# Fitting an antibody to a staphylococcal DUF2187 protein

A site that mixes exposed hydrophobic side chains, open backbone groups and charges of both signs poses a chemical problem: a binder must cover the oily parts without leaving polar groups buried and unpaired. Such a site, on a DUF2187 domain-containing protein from Staphylococcus, was the target for an antibody Fv.

Target sequence: MKIRDLNIDDYVIVYDIGKGENSEGMTVVGRVIDLIFNDENTNFAEINSMGNLYTITDNNYFDLWSNYIESKT

Starting Fv: VH: QVQLVQSGAEVKKPGSSVKVSCKASGYIFNNDYMHWVRQAPGQGLEWMGEINSQSGNTDYNQRFKGRVTITADESTSTAYMELSSLRSEDTAVYYCARMVLIGNLASMIWGQGTLVTVSS VL: DIVMTQTPLSLSVTPGQPASISCRSSQSLLKGKNVILLHWYLQKPGQSPQLLIYEASRRASGVPDRFSGSGSGTDFTLKISRVEAEDVGVYYCMQGYDKPHTFGQGTKLEIK

Co-folded model of the target and the binder:
């Protein structure tokens, strides 16, 4: 899944919020509220998770919430 | 159906503590925050705090001056709210609540409420 | 703390007629470019609160389309296009912008 595949108001599950050298990160579910397509390598999405805003890129591990829910049937 | 089921009503003396449980049942995986809200008899709603069950991060309403401790046990899908140094003003119904997604629409699931009566 | 002020505090409505409830925040509830962290709840008699509207204008799951929310910045309105008997209860606005999250004092809706 790439940022360019997202639409405003899509719900996404993001598995690696805050992941780094000293953190495993966390899983966040949120709604896409902004999409920024800059150049080939710097696309961003901003997601809203209950008033907490997170920025994600193509380096994040994420999927559509609808795909996640279908996998749990 | 997703449900939040809270522990039963309690009668407490001033100066003691109460710990209310909130167990999630059914399928729940979105929105990692559990909120606690109370309502004194005949009064409005007051947000007490929240916990992210994955990270353990908490935020508290400073009105309670550190008397509130919110915890979660992910293995049992249960959140807890403990209020210490109870006063008669703490008599209220205590609710847990969390946001869920049903399709592309948000909803809010609330527990049934737990009446805590503080009397001398 | 963000102060949420509701008007009116009480409202008596003939069935089938419209109703309108106002909520004002002491500061803007806009976060980022376009997220408005204002929510509406209904507490029916003897029940837990239920979410009606989130993010100022989005209906929660299962909420009839006779309920609508509007507003931006600091001024918000909940409208019921045609009040029904099941709409009786206390309506609260709530801000999720900053902590502590705060509620308005509530608006009691009754049927005339």
């Amino acid at each position: 899944m790439k940022i360019r595949d997202l639409n405003i108001d899509d719900y996404v599950i993001v598995y690696d919020i805050g992941k780094g050298e000293n953190s495993e990160g966390m899983t966040v579910v949120g709604r896409v509220i902004d999409l920024i397509f800059n150049d080939e390598n710097t696309n961003f999405a901003e997601i809203n998770s209950m008033g907490n805003l997170y920025t994600i890129t193509d380096n994040n591990y994420f999927d559509l919430w609808s795909n996640y829910i279908e996998s749990k049937t | 159906q997703v449900q939040l089921v809270q522990s039963g009503a309690e009668v407490k003396k001033p100066g003691s503590s109460v710990k209310v449980s909130c167990k999630a049942s059914g399928y729940i995986f979105n929105n990692d925050y559990m909120h606690w809200v109370r309502q004194a008899p005949g009064q409005g709603l007051e947000w007490m705090g929240e916990i992210n069950s994955q990270s353990g991060n908490t935020d508290y309403n400073q009105r309670f001056k550190g008397r509130v401790t919110i915890t979660a046990d992910e293995s049992t899908s249960t959140a807890y709210m403990e209020l210490s140094s109870l006063r008669s003003e703490d008599t209220a119904v205590y609710y847990c609540a969390r946001m869920v997604l049903i399709g592309n629409l948000a909803s809010m699931i609330w527990g049934q409420g737990t009446l805590v009566t503080v009397s001398s | 703390d963000i102060v949420m002020t509701q008007t009116p505090l009480s409202l008596s409505v003939t069935p089938g007629q419209p109703a309108s409830i106002s909520c004002r925040s002491s500061q803007s509830l806009l976060k980022g470019k376009n997220v408005i962290l204002l929510h509406w709840y209904l507490q029916k008699p003897g029940q837990s609160p239920q979410l009606l509207i989130y993010e100022a204008s989005r209906r929660a799951s299962g909420v009839p389309d006779r309920f609508s929310g509007s507003g931006s910045g600091t001024d918000f309105t909940l409208k019921i296009s045609r009040v029904e008997a099941e709409d009786v209860g206390v309506y609260y606005c709530m801000q999720g912008y900053d902590k502590p999250h705060t509620f308005g004092q509530g608006t009691k809706l009754e049927i005339k």

All structures and changes in binding described here were computed, and none was measured at the bench. Antibody residues are marked heavy or light and numbered sequentially along each chain; unmarked residues belong to the target. Each round made replacements in the best design so far, the incumbent, and was judged against it.

## Round 1

Annotation for heavy D32->S with heavy N104->F: predicted to reduce affinity. The aspartate had no steady partner, and the asparagine only grazed Y11. The variant could not be placed reliably on the target, so contacts did not explain the loss, and the starting design remained the incumbent.

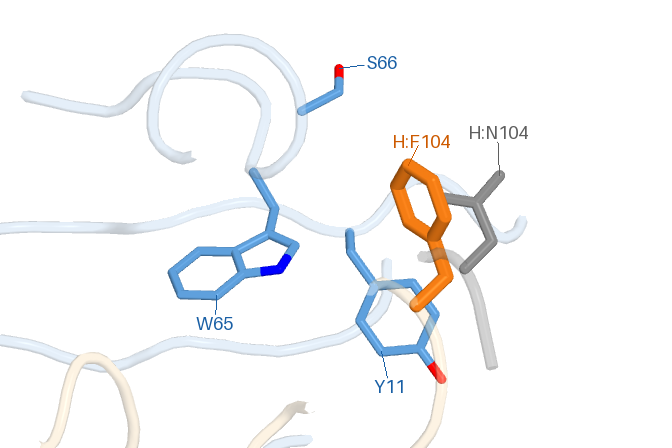
Heavy N104->F near Y11, W65 and S66, with the old side chain gray, the new orange and target residues blue. Each close-up shows one of several predicted models, with close polar atoms joined by dashes; the text goes by what most predictions agree on, which may be fewer bonds.

## Round 2

Against the target, light R58->D made for a worse predicted binder. This CDR-L2 arginine had formed a salt bridge with D9 and lain against R31 despite their like charges. No dependable pose emerged, but an aspartate would probably repel D9.

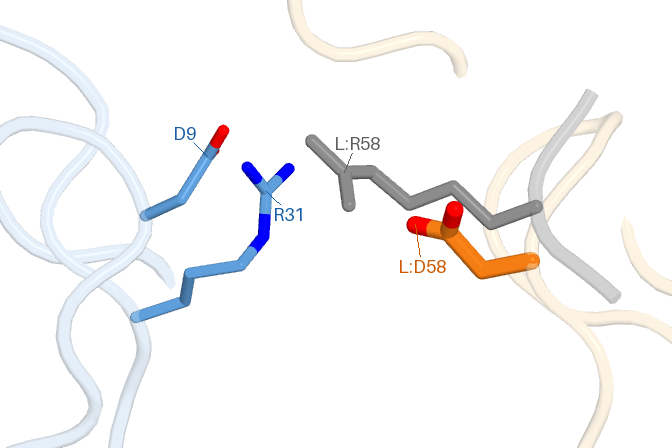
Light R58->D beside target D9 and R31.

## Round 3

The light E55->D variant brought no clear gain or loss in predicted binding and was not kept. The shorter acid preserved both the salt bridge with R31 and the hydrogen bond to N48, while some heavy-chain contacts rearranged. The carboxylate apparently mattered more than its reach.

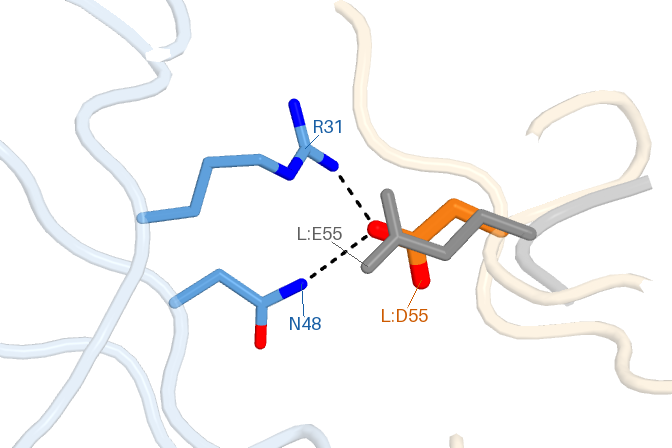
Light E55->D beside target R31 and N48.

## Round 4

Annotation for heavy M99->Y: predicted to enhance affinity, giving a new incumbent. Both side chains at this CDR-H3 position rested against M50, in a target loop. Since the partner was unchanged, the gain may have come from fit: a rigid aromatic ring offers methionine a broad face and interacts favorably with its sulfur.

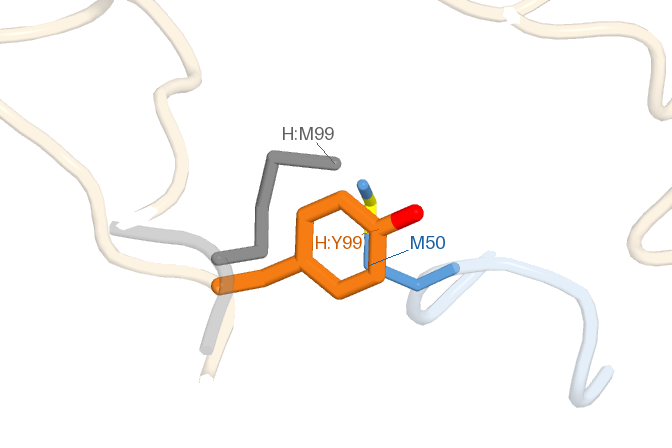
Heavy M99->Y beside target M50.

## Round 5

Heavy N31->H with heavy Y99->M made for a worse modelled binder. The asparagine had touched T27 and V28 and hydrogen-bonded to the T27 backbone; histidine kept only the packing against T27. Methionine still met M50, but without a ring. Either replacement could have been responsible.

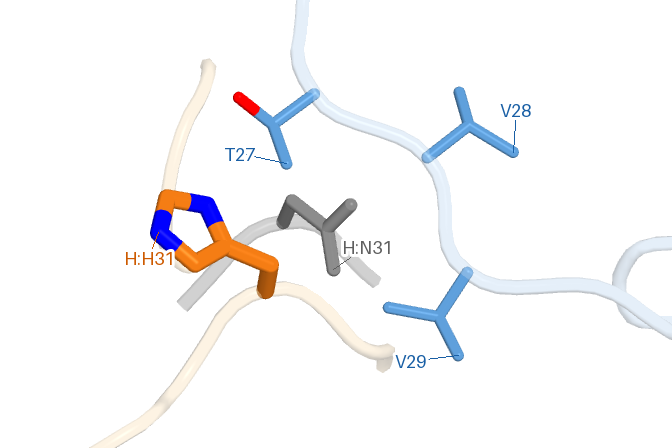
Heavy N31->H near target T27, V28 and V29.

## Round 6

The variant with heavy F29->H and heavy L101->F was a keeper, predicted to bind better. Histidine retained contact with the helical W65 and Y68 but gave up I13 and T27. Where leucine had reached Y11 and W65, phenylalanine also spanned V29 and M50, plausibly filling that hydrophobic patch more completely.

Elsewhere, heavy N104 gained packing and a backbone hydrogen bond with Y11, and light Y54 met M50, while heavy N31 and heavy Q54 lost interactions with T27. This round could not divide the credit between the replacements.

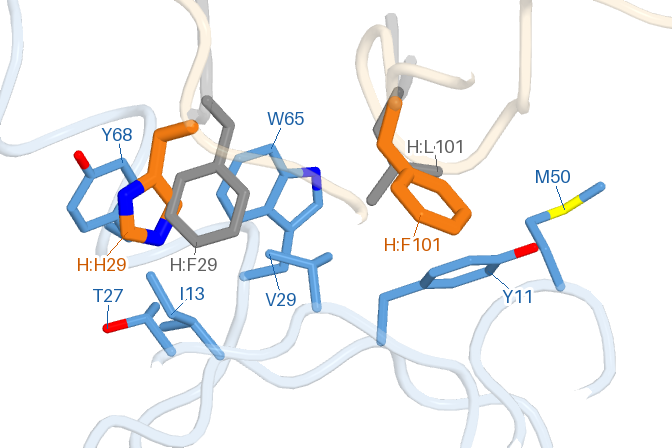
Heavy L101->F and heavy F29->H among target Y11, I13, T27, V29, M50, W65 and Y68.

## Round 7

Annotation for heavy F101->S with heavy G103->S: predicted to reduce affinity sharply. The ring had covered Y11, V29, M50 and W65, and the glycine backbone had hydrogen-bonded to W65. With no trustworthy pose to inspect, lost hydrophobic surface and restricted loop geometry both remained possible causes.

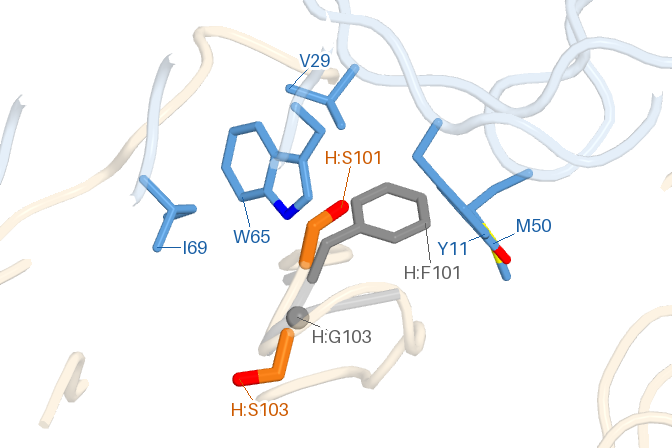
Heavy F101->S and heavy G103->S near target Y11, V29, M50, W65 and I69.

## Round 8

Against the target, heavy Y99->M with light H39->M made for a far worse predicted binder. Heavy M99 still touched M50, but light M39 lacked the histidine's faint contact with it, and light Y54 also let go. Together the replacements may have loosened the enclosure around M50.

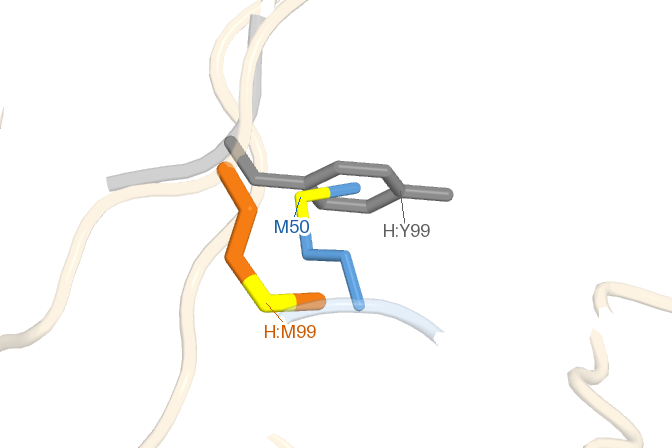
Heavy Y99->M beside target M50.

## Round 9

The variant with heavy Y27->L and heavy D32->P became the incumbent, with better computed binding. Leucine surrendered the tyrosine's hydrogen bond and packing with Y68, whereas proline met V28 from a previously idle position.

Between them in CDR-H1, heavy N30 gained a backbone-to-backbone hydrogen bond with V29, and heavy N31 bonded to the side chain and backbone of S49. Proline restricts backbone rotation and may have shaped the loop to suit these strands, although neither replacement was tested alone.

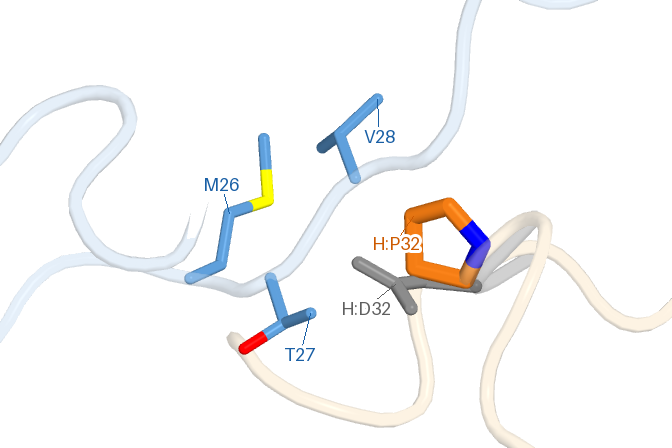
Heavy D32->P near target M26, T27 and V28.

## Round 10

Annotation for light R58->Y: affinity-reducing in the prediction. Tyrosine lost the salt bridge to D9 and only brushed R31, and heavy N31 lost its bond to the S49 backbone. Relief from the like charge of R31 apparently did not repay these losses.

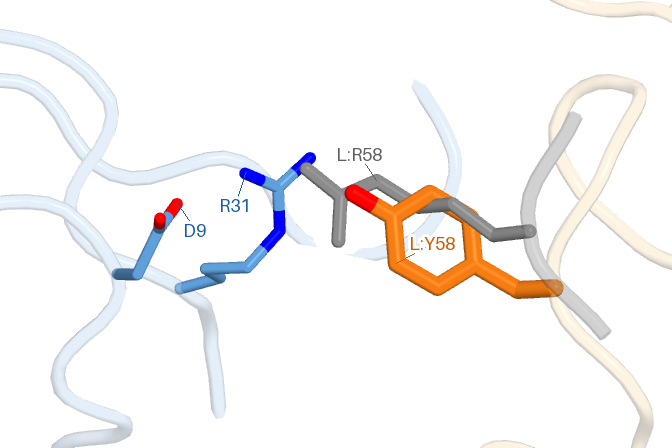
Light R58->Y beside target D9 and R31.

## Round 11

Heavy A106->N made for a far worse modelled binder. Alanine had scarcely reached M50. Asparagine pressed against it, while heavy F101 lost contact with M50 and heavy N31 lost its bonds to S49. The larger, polar side chain seemed to displace a better partner for the methionine.

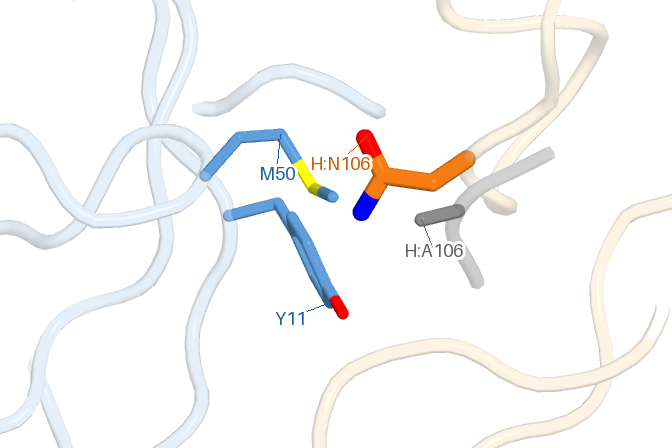
Heavy A106->N near target Y11 and M50.

## Round 12

The variant with heavy H29->F and light R58->Y was dropped, predicted to bind far worse. Histidine had skimmed T27 and V29; phenylalanine skimmed V29 and W65. Tyrosine lay against R31 and hydrogen-bonded to it, but the D9 salt bridge was gone, as was the bond from heavy N31 to the S49 backbone. The loss exceeded that of light R58->Y alone, suggesting a preference for heavy H29 that its slight contacts did not explain.

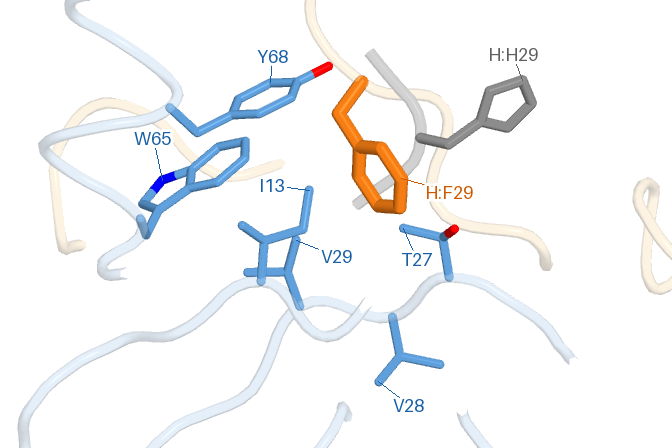
Heavy H29->F among target I13, T27, V28, V29, W65 and Y68.

## Round 13

Annotation for heavy Q54->L with heavy Y99->I: expected to reduce affinity greatly. Glutamine had touched M26 and hydrogen-bonded to the T27 backbone; leucine merely leaned on T27. Isoleucine kept contact with M50, but the pose shifted. Heavy P32 reached V29 and heavy Y33 reached S49 and M50, which apparently did not offset the lost hydrogen bonds from heavy N30 to V29 and heavy N31 to S49.

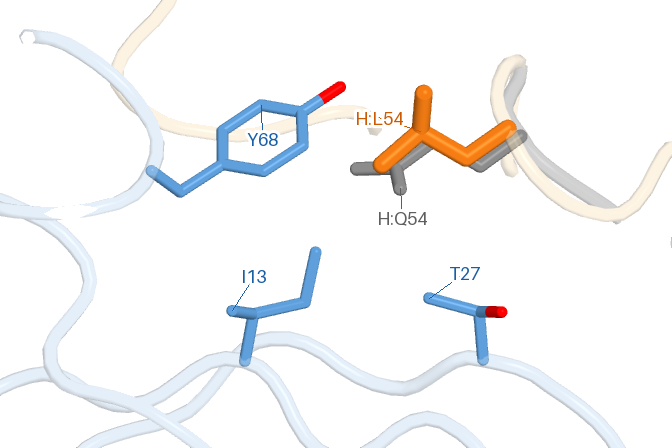
Heavy Q54->L near target I13, T27 and Y68, with the old binder laid onto the new pose.

## Round 14

Against the target, heavy Y99->M with heavy L105->F made for a much weaker predicted binder. Tyrosine had rested on M50, and leucine had hardly touched Y11. No reliable pose was found to show whether the missing ring, the added bulk or both did the harm.

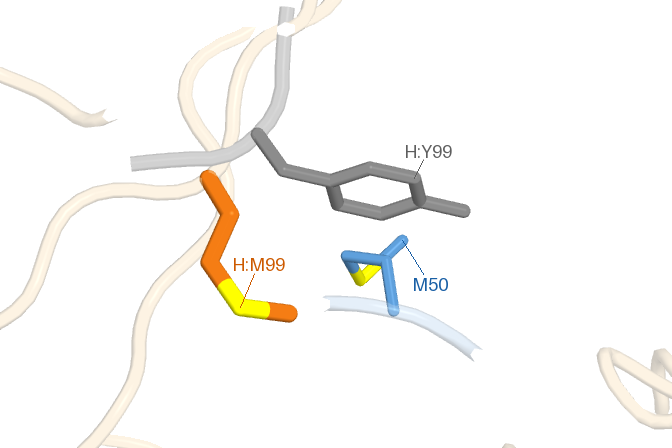
Heavy Y99->M next to target M50.

## Round 15

The variant with light V35->I and light R58->G was discarded, with far worse computed binding. Valine had nestled against I33 and N48, and arginine against D9 and R31. The new placement was uncertain. Glycine could not have kept the salt bridge, but the isoleucine's share was unknown.

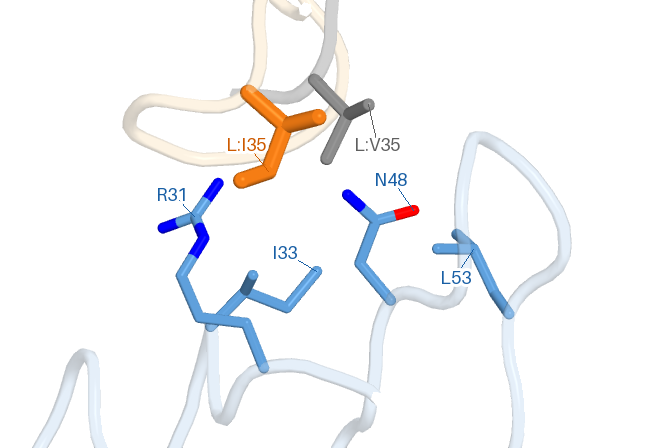
Light V35->I near target R31, I33, N48 and L53.

## Round 16

Annotation for heavy F101->L: predicted to be strongly affinity-reducing. The ring had linked Y11, V29 and M50, and restoring leucine left no convincing pose. This lone reversal showed that the incumbent depended on the phenylalanine from round 6, probably for a breadth that leucine lacked.

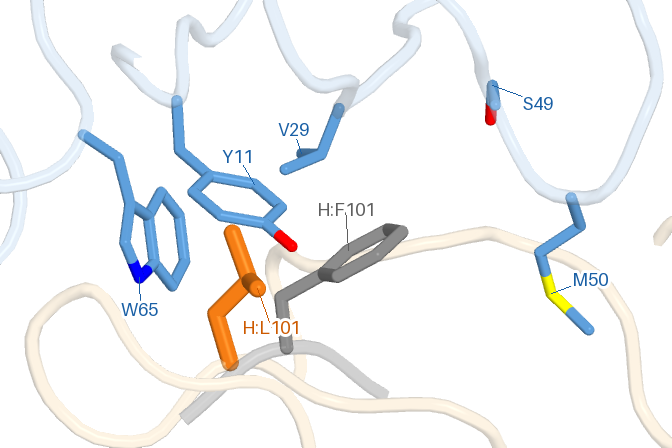
Heavy F101->L among target Y11, V29, S49, M50 and W65.

## Round 17

Light V35->P made for a worse modelled binder. Proline kept the contacts with I33 and N48, but light K31 lost its hydrogen bond to the G51 backbone and its packing against L53. Proline may have bent CDR-L1, outweighing new contacts from heavy P32 to M26 and heavy A106 to M50.

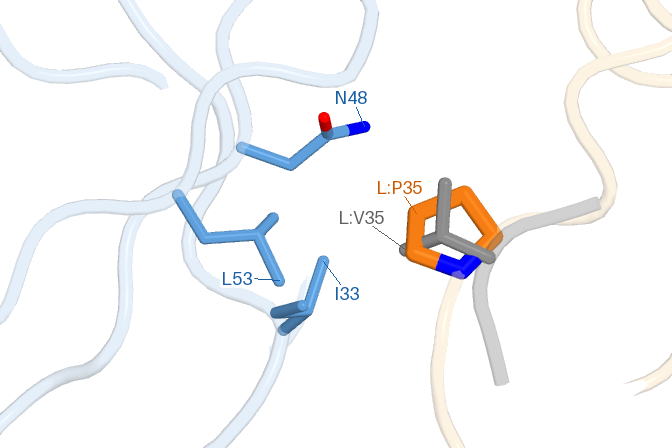
Light V35->P near target I33, N48 and L53.

## Round 18

The light R58->H variant was rejected, predicted to bind far worse. It could not be positioned with confidence. Histidine, shorter than arginine and mostly uncharged at neutral pH, probably could not pair with D9 while lying along R31.

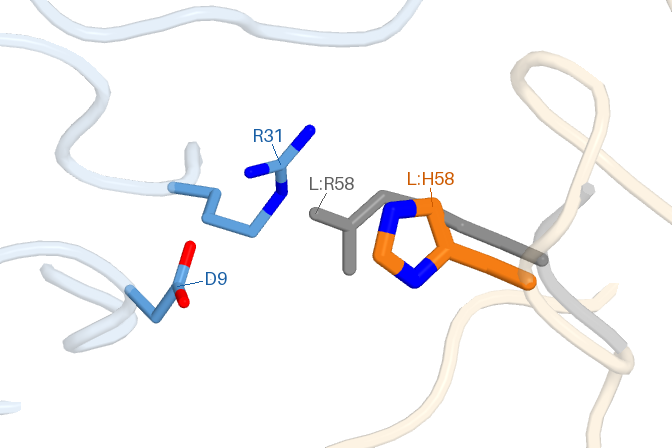
Light R58->H beside target D9 and R31.

## What the target wanted

The best design came from round 9 and carried heavy Y27->L, F29->H, D32->P, M99->Y and L101->F, with the light chain unchanged. It was predicted to bind far better than the start, with moderate confidence in the modelled interface.

Final Fv: VH: QVQLVQSGAEVKKPGSSVKVSCKASGLIHNNPYMHWVRQAPGQGLEWMGEINSQSGNTDYNQRFKGRVTITADESTSTAYMELSSLRSEDTAVYYCARYVFIGNLASMIWGQGTLVTVSS VL: DIVMTQTPLSLSVTPGQPASISCRSSQSLLKGKNVILLHWYLQKPGQSPQLLIYEASRRASGVPDRFSGSGSGTDFTLKISRVEAEDVGVYYCMQGYDKPHTFGQGTKLEIK

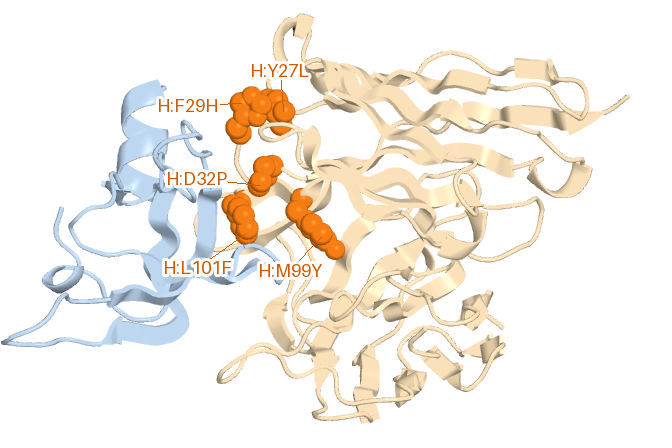
The final complex, target pale blue and binder pale orange, with side chains that differ from the start as orange spheres.

The predictions favored aromatic rings over the hydrophobic patch: heavy Y99 against M50 and heavy F101 across Y11, V29 and M50, with a small heavy A106 leaving them room. They favored a CDR-H1 containing heavy L27, H29 and P32, in which heavy N30 and heavy N31 hydrogen-bonded to V29 and S49. The amide of heavy Q54 added a bond to the T27 backbone.

At the charged patch, they favored the long, positive light R58 opposite D9, and accepted either acid at light position 55 opposite R31. The changes to avoid, by prediction, were removing either CDR-H3 ring, crowding M50 with a polar side chain, putting proline at light position 35, and giving up the arginine at light position 58.